# A minibinder against a DUF1871 domain protein

The target, a DUF1871 domain-containing protein from Eubacteriales: MDDRYFRIVDRCLLDWDVMQLFPGAPQDEYEAEAYAIAARLPDCRCESDVQQCLYEVFAAAFGELAPERDACKKTAERIWAEIKA

The starting binder, of 94 residues: SEEEREKAKAMRRALRVLGRALIEIAEEDPDAKKAAEIFQSEEFLRLINGVESAEDFMRVLKKMRRVARENGLSEEALEKALAALRPQIDQFAQ

Here is the predicted structure of the unmutated complex.
């Protein structure tokens, strides 16, 4: 597992808190999603690939309550920018 | 064990997601505002965070259903929120 990718993604997911589970949730709430996304990041070629990855991982985890693809755009841009930095 | 720890995390997440869904529904209905306050209370969040077993999960779930019904949420709204979580509920209710 790329530890840097995981740390970037985990931080971005916690800041985003798209499911609005904080402040009640623990700091490892989105850890499983962060691992899944980080594992796919090496295959991403652009922000849109990251956006699709976020969408698919959250849809698998949260089903009907998961965010729409467009809602993932801002966080995908942040992840991509931090990976490239 | 790792497996037991992951199952407990999944139970607590299911209850947090249910709570969030019920809060959103309750906040749009003036007759259900107290339900939203209860689900956001520190005491209620501690109940969810203390779930470690299927028995704990069912106990907290029953309390959430009772709070919803007693504080103005319709059975339709409650069942819609529960339907989104049905696979997790069935898994934990053995």
């Amino acid at each position: 597992m790329d530890d840097r990718y995981f740390r970037i993604v985990d931080r971005c997911l916690l800041d985003w808190d798209v499911m609005q589970l904080f402040p009640g949730a623990p700091q490892d709430e989105y850890e499983a999603e962060a691992y899944a996304i980080a594992a796919r990041l090496p295959d991403c070629r652009c922000e849109s690939d990251v956006q699709q990855c976020l969408y698919e991982v959250f849809a698998a985890a949260f089903g009907e309550l998961a965010p729409e693809r467009d809602a993932c755009k801002k966080t995908a841009e942040r992840i991509w920018a931090e990976i490239k930095a | 064990s790792e497996e037991e720890r992951e199952k407990a995390k999944a139970m607590r997440r299911a209850l947090r997601v249910l709570g969030r869904a019920l809060i959103e529904i309750a906040e749009e209905d003036p007759d259900a505002k107290k339900a939203a306050e209860i689900f956001q209370s520190e005491e209620f969040l501690r109940l969810i965070n203390g779930v470690e077993s299927a028995e704990d999960f069912m106990r907290v779930l029953k309390k959430m259903r009772r709070v919803a019904r007693e504080n103005g949420l319709s059975e339709e709204a409650l069942e819609k929120a529960l339907a989104a979580l049905r696979p997790q509920i069935d898994q934990f209710a053995q």

The target's site combined acidic residues (Asp28, Glu29, Glu31, Glu33), nonpolar side chains (Leu21, Phe62, Leu65) and a loop around Gly24. The binder met it mainly with helix 1, supported by helices 3 and 5. All structures and binding effects here were a model's predictions, and none was measured.

Each round altered the reference, the best design up to that point. Substitutions refer to the binder, and target residues are identified as such.

## Helix 1 and its surroundings

In round 1, p.Lys7Arg + p.Ser41Thr left predicted affinity about the same. Position 7 in helix 1 and position 41 in a loop had no steady target contact before or after these conservative changes. The starting design remained the reference.

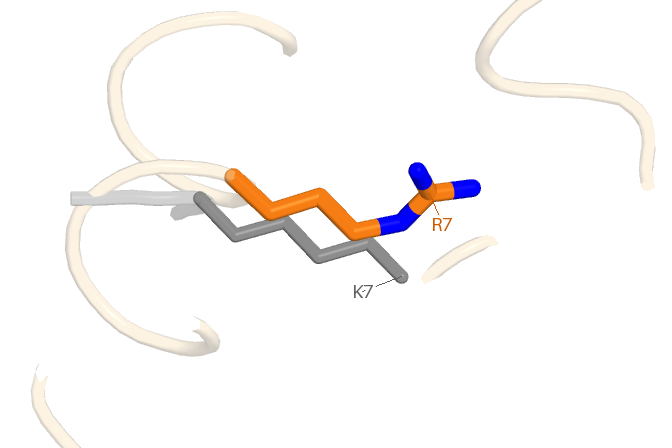
The p.Lys7Arg site, with no target residue near enough to draw; close-ups show old side chains in gray, new ones in orange and target residues in blue. Throughout, dashed lines are the polar contacts of just the one model drawn; the description keeps to bonds found in a majority of the models.

The predicted effect of p.Val17Phe + p.Glu24Thr + p.Leu45Phe, in round 2, was to weaken binding greatly. Val17 had rested against target Leu21 and Phe62, Glu24 had hydrogen-bonded to target Gln20, and Leu45 in helix 3 had covered target Gly24. The variant could not be placed reliably. A ring may have crowded valine's space, but the blame could not be assigned.

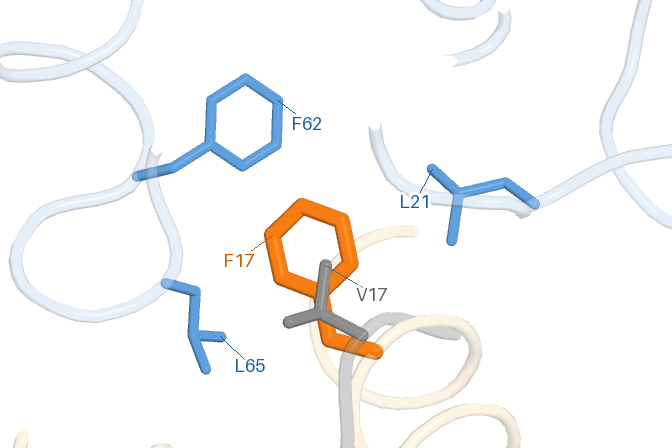
p.Val17Phe with target Leu21, Phe62 and Leu65.

Carrying p.Arg65Lys + p.Ala81Pro in round 3, the binder was essentially unchanged in modelled binding. Neither position, in helices 4 and 5 respectively, engaged the target steadily. Arg13 made added contact with target Glu29, but the reference stood.

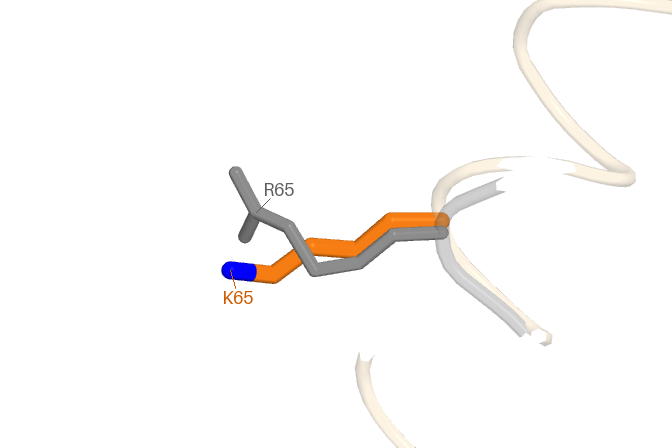
p.Arg65Lys, with no target residue near enough to draw.

With p.Lys9Glu + p.Val17Tyr + p.Leu45Tyr in place for round 4, the binder was expected to hold far more loosely. No dependable pose emerged. Lys9 had formed a salt bridge with target Asp28, which glutamate would be likely to repel, and two aliphatic contact residues had become bulky rings. Any of these changes could have contributed.

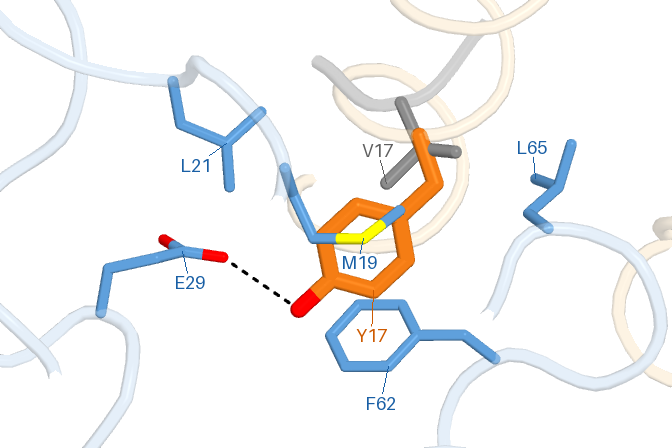
p.Val17Tyr with target Met19, Leu21, Glu29, Phe62 and Leu65.

## The acidic patch and the binder's periphery

Round 5 examined p.Arg13Tyr + p.Glu24Gln + p.Leu45Thr, which severely impaired predicted binding. Arg13 had formed salt bridges with target Glu29 and Glu33, hydrogen-bonded to the Glu29 backbone and lain against target Phe62. Tyrosine could supply no such charge, though the contacts with target Gln20 and Gly24 were also put at risk. The variant's position remained uncertain.

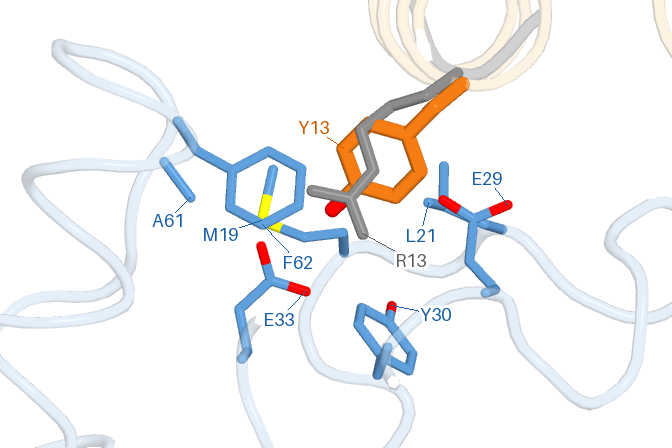
p.Arg13Tyr, laid onto the earlier pose, with target Glu29, Glu33, Phe62 and neighbors.

In round 6, p.Lys9Arg + p.Arg13Phe lowered predicted affinity sharply. Again the model found no trustworthy pose. Position 9 kept its positive charge, so the likelier cause was phenylalanine, which could replace neither of Arg13's salt bridges nor donate a side-chain hydrogen bond.

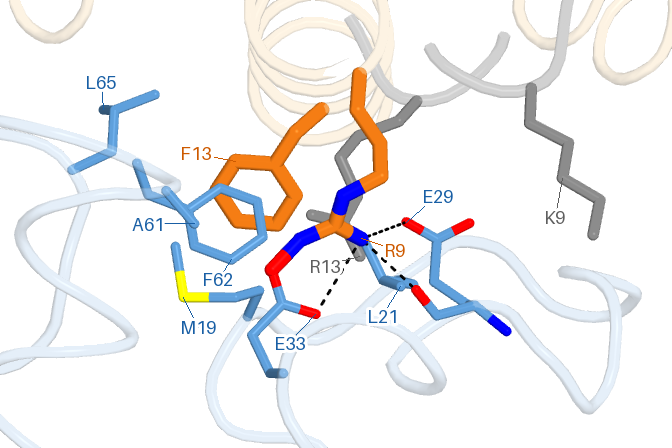
p.Arg13Phe + p.Lys9Arg with target Glu29, Glu33, Phe62 and neighbors.

What p.Asp31Gly + p.Arg65Val + p.Gln88Met did in round 7 was to strengthen modelled binding. Gln88 in helix 5 had only grazed target Ala61, whereas methionine settled against target Phe62. A flexible nonpolar chain suits an aromatic face and plausibly explained the gain, although effects of positions 31 and 65, both out of contact, could not be excluded. This variant became the reference.

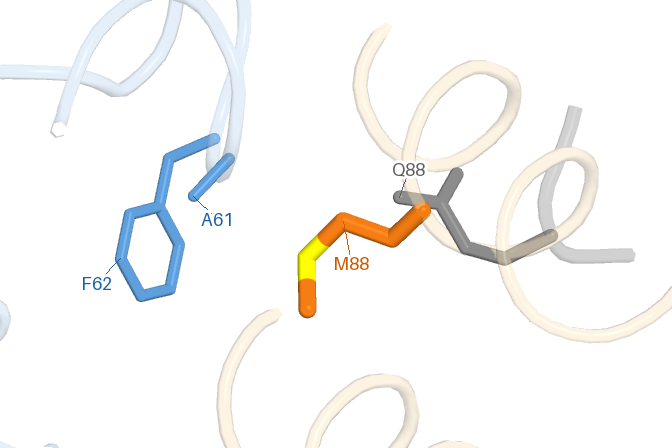
p.Gln88Met, with the old binder laid onto the new pose, beside target Ala61 and Phe62.

Bearing p.Arg13His + p.Glu24Ala in round 8, the binder fell far behind the reference in predicted binding. Histidine hydrogen-bonded to target Glu29 and Glu33 and touched target Tyr30 and Phe62, but the salt bridges at position 13 were gone. Ala24 lost the bond to target Gln20. New contacts elsewhere, including a salt bridge from Lys9 to target Glu31, did not compensate.

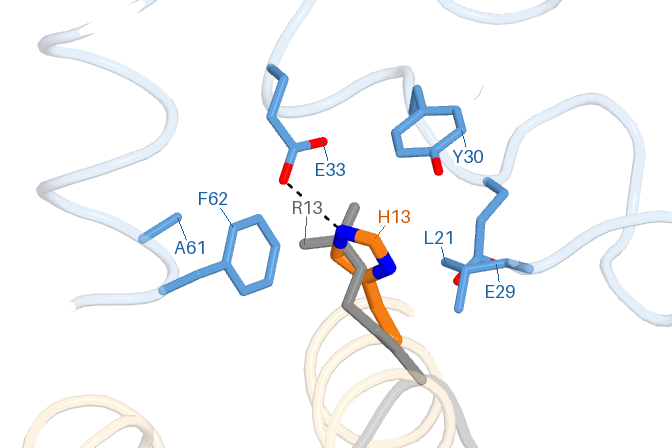
p.Arg13His with target Glu29, Tyr30, Glu33, Phe62 and neighbors.

Once p.Arg13Gln + p.Gln91Lys was introduced in round 9, the modelled grip was much looser. Gln13 hydrogen-bonded to target Glu29 and still met target Phe62, but formed no salt bridge. Lys91 in helix 5 turned a faint contact into hydrogen bonds with the backbone of target Ala60 and Ala61, while the binder's bonds to target Gln20 and Gly24 disappeared. As in round 8, neutral hydrogen bonding seemed a poor replacement for charge pairing.

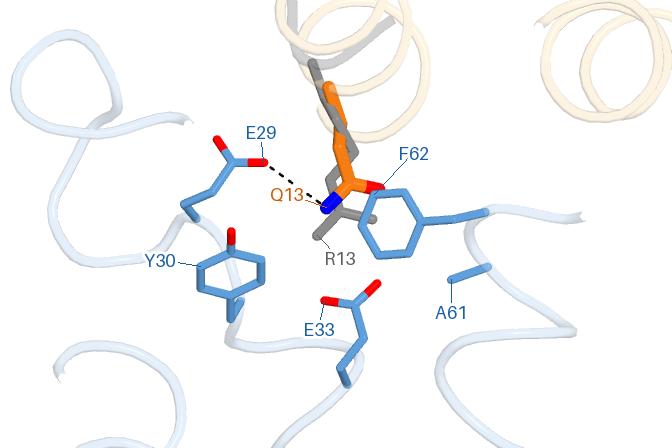
p.Arg13Gln with target Glu29, Glu33, Phe62 and neighbors.

Round 10 tested p.Glu6Arg + p.Ala14Val + p.Ala54Leu, which improved predicted binding. None of these positions, in helices 1 and 4, touched the target steadily, although Leu85 gained contact with target Leu65. The contacts offered little explanation; a more positive charge or firmer internal packing might have helped. All three substitutions entered the reference.

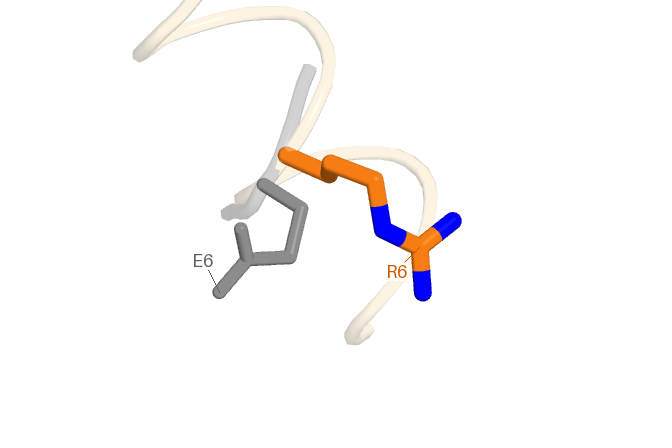
p.Glu6Arg, with no target residue near enough to draw.

## The nonpolar patch and the Gly24 loop

In round 11, p.Ala84Ile + p.Met88Leu reduced computed affinity steeply. Ala84 in helix 5 had touched target Glu64 and Leu65, but isoleucine kept only Leu65. Leu88 still met target Phe62, while Leu85 lost target Leu65 and Glu24 lost target Gln20. The branched replacements may have seated the helix less well despite being nonpolar.

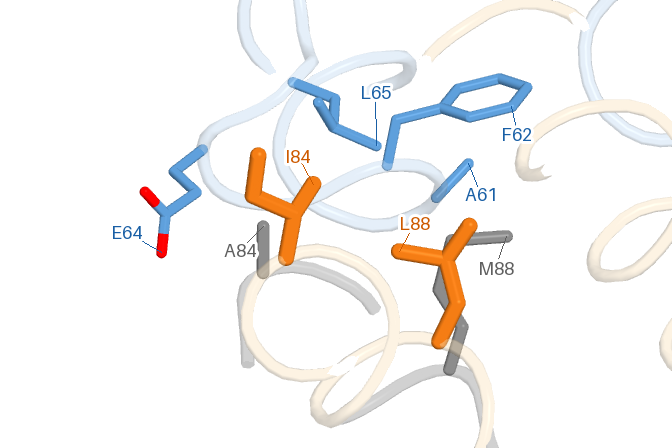
p.Ala84Ile + p.Met88Leu with target Ala61, Phe62, Glu64 and Leu65.

The expected effect of p.Arg13Lys + p.Val17Tyr + p.Ala83Val, in round 12, was a drastic weakening of binding. No pose was convincing. Lysine kept the charge but lacked arginine's broad hydrogen-bonding group, tyrosine again put a ring at position 17, and Ala83 had only brushed target Glu64. Whether lysine alone would serve remained open.

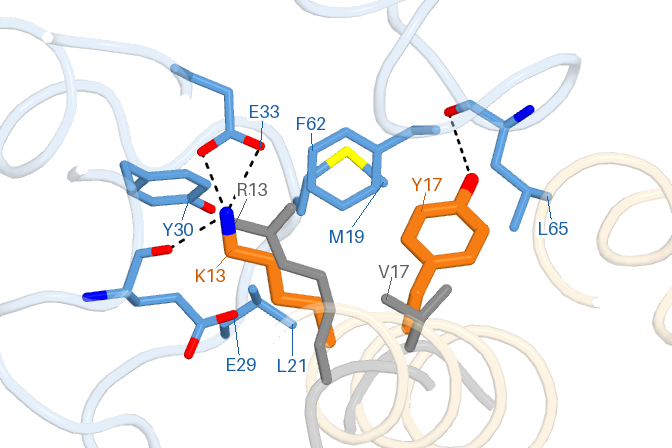
p.Arg13Lys + p.Val17Tyr with target Leu21, Glu29, Glu33, Phe62 and neighbors.

Carrying p.Arg16Gln + p.Leu45Phe in round 13, the binder was heavily impaired in modelled binding. Gln16 stayed against target Ala25 but lacked arginine's salt bridge to target Glu29. Phe45 reached target Pro23 as well as Gly24, yet binder contacts with target Leu21, Gln20 and Glu64 were lost. Either the missing charge or displacement by the ring could have been responsible.

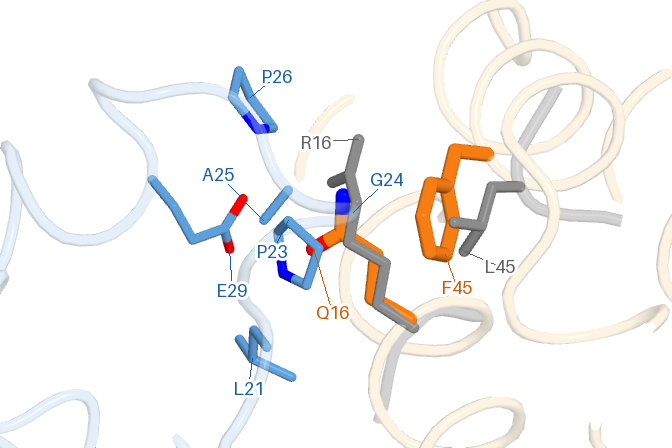
p.Arg16Gln + p.Leu45Phe with target Pro23, Gly24, Ala25, Glu29 and neighbors.

With p.Ser41Thr + p.Leu45Asn + p.Met64Ile in round 14, the binder was predicted to hold about as before. Asn45 stayed against target Gly24 and hydrogen-bonded to its backbone, as did Arg16; positions 41 and 64 remained out of contact. Glycine leaves its backbone accessible, which probably let a polar residue stand in for leucine. The reference was retained.

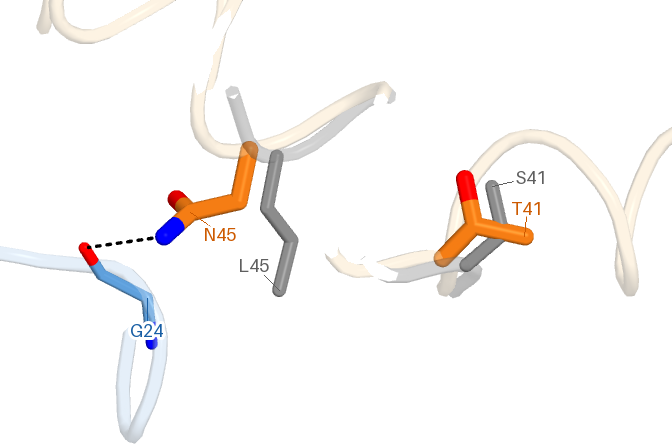
p.Leu45Asn + p.Ser41Thr with target Gly24.

## The flanks of helices 1 and 5

Round 15 brought p.Lys9Tyr + p.Glu24Gln + p.Leu85Gln, which badly impaired predicted binding. The variant had no reliable placement. Tyrosine removed the charge that had paired with target Asp28, Gln85 put a polar group where leucine had met target Leu65, and Gln24 altered the partner of target Gln20. Their separate costs were unresolved.

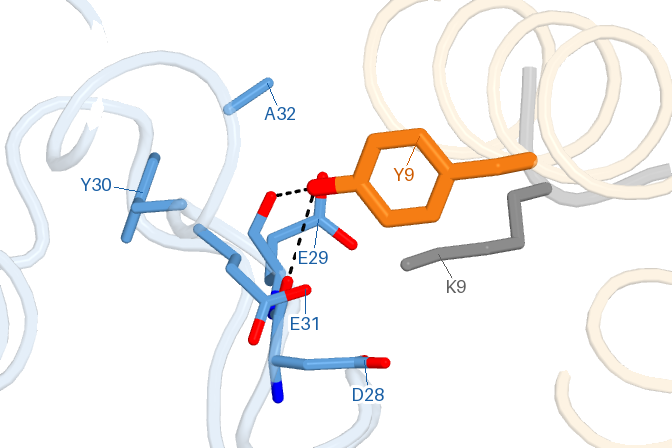
p.Lys9Tyr with target Asp28, Glu29, Tyr30, Glu31 and Ala32.

In round 16, p.Leu45Gln + p.Leu85Met + p.Met88Gln lowered predicted affinity. Gln45 and Met85 preserved the contacts with target Gly24 and Leu65, but Gln88 merely skimmed target Phe62 and Gly63, and Ala84 lost target Glu64. This reversal at position 88 supported, without proving, a role for methionine in round 7.

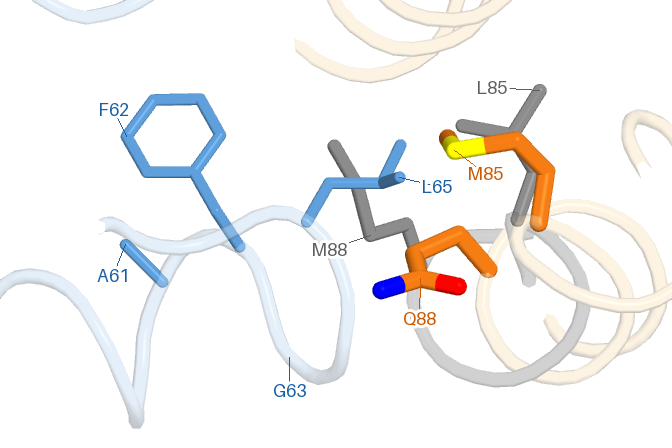
p.Met88Gln + p.Leu85Met with target Ala61, Phe62, Gly63 and Leu65.

The computed effect of p.Ala21Leu + p.Asn49Arg, in round 17, was to strengthen binding. The binder's Ala21 had made no steady contact, whereas leucine reached from helix 1 to target Leu65, probably burying more nonpolar surface. Asn49 in helix 3 had by then only grazed target Gly24, and arginine found no steady partner. Glu24 lost its bond to target Gln20, suggesting that this bond was dispensable. Both substitutions were kept.

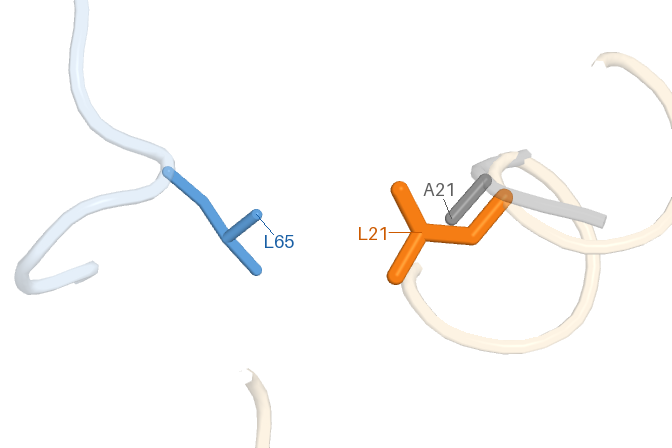
p.Ala21Leu with target Leu65.

## The assembled interface

The round 17 variant was the best overall, with a confidently modelled interface and far better predicted binding than the start. It combined the substitutions of rounds 7, 10 and 17.

Its sequence: SEEERRKAKAMRRVLRVLGRLLIEIAEEDPGAKKAAEIFQSEEFLRLIRGVESLEDFMRVLKKMVRVARENGLSEEALEKALAALRPMIDQFAQ

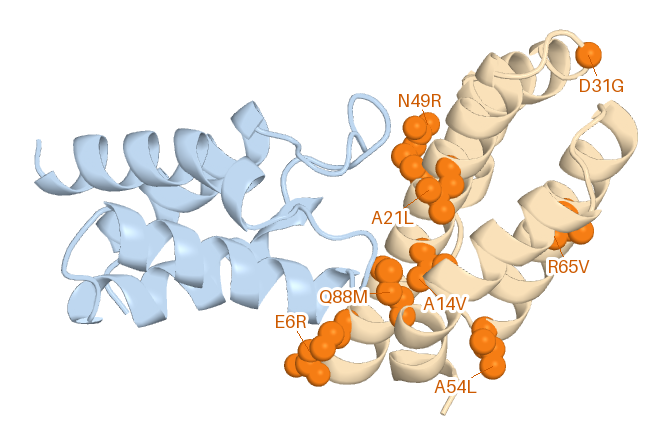
The final complex, with the target in pale blue, the binder in pale orange and side chains that differ from the start as orange spheres.

The predictions favored positive side chains along helix 1 facing the target's acidic patch: Lys9 for Asp28 and Glu31, Arg13 for Glu29 and Glu33, and Arg16 for Glu29. Every variant that replaced one of these fared much worse, though always alongside other substitutions.

At the nonpolar patch, they favored closely fitted side chains: compact Val17 against target Leu21 and Phe62, the binder's Leu21 against target Leu65, small Ala84 beside target Glu64 and Leu65, and flexible Met88 against target Phe62. Position 45 accepted leucine or asparagine over target Gly24, and Arg20 lay against target Gln20.

On this evidence, the changes to avoid were loss of positive charge at binder positions 9, 13 or 16, aromatic rings at 17 or 45, glutamine at 88, and the pairing of Ile84 with Leu88.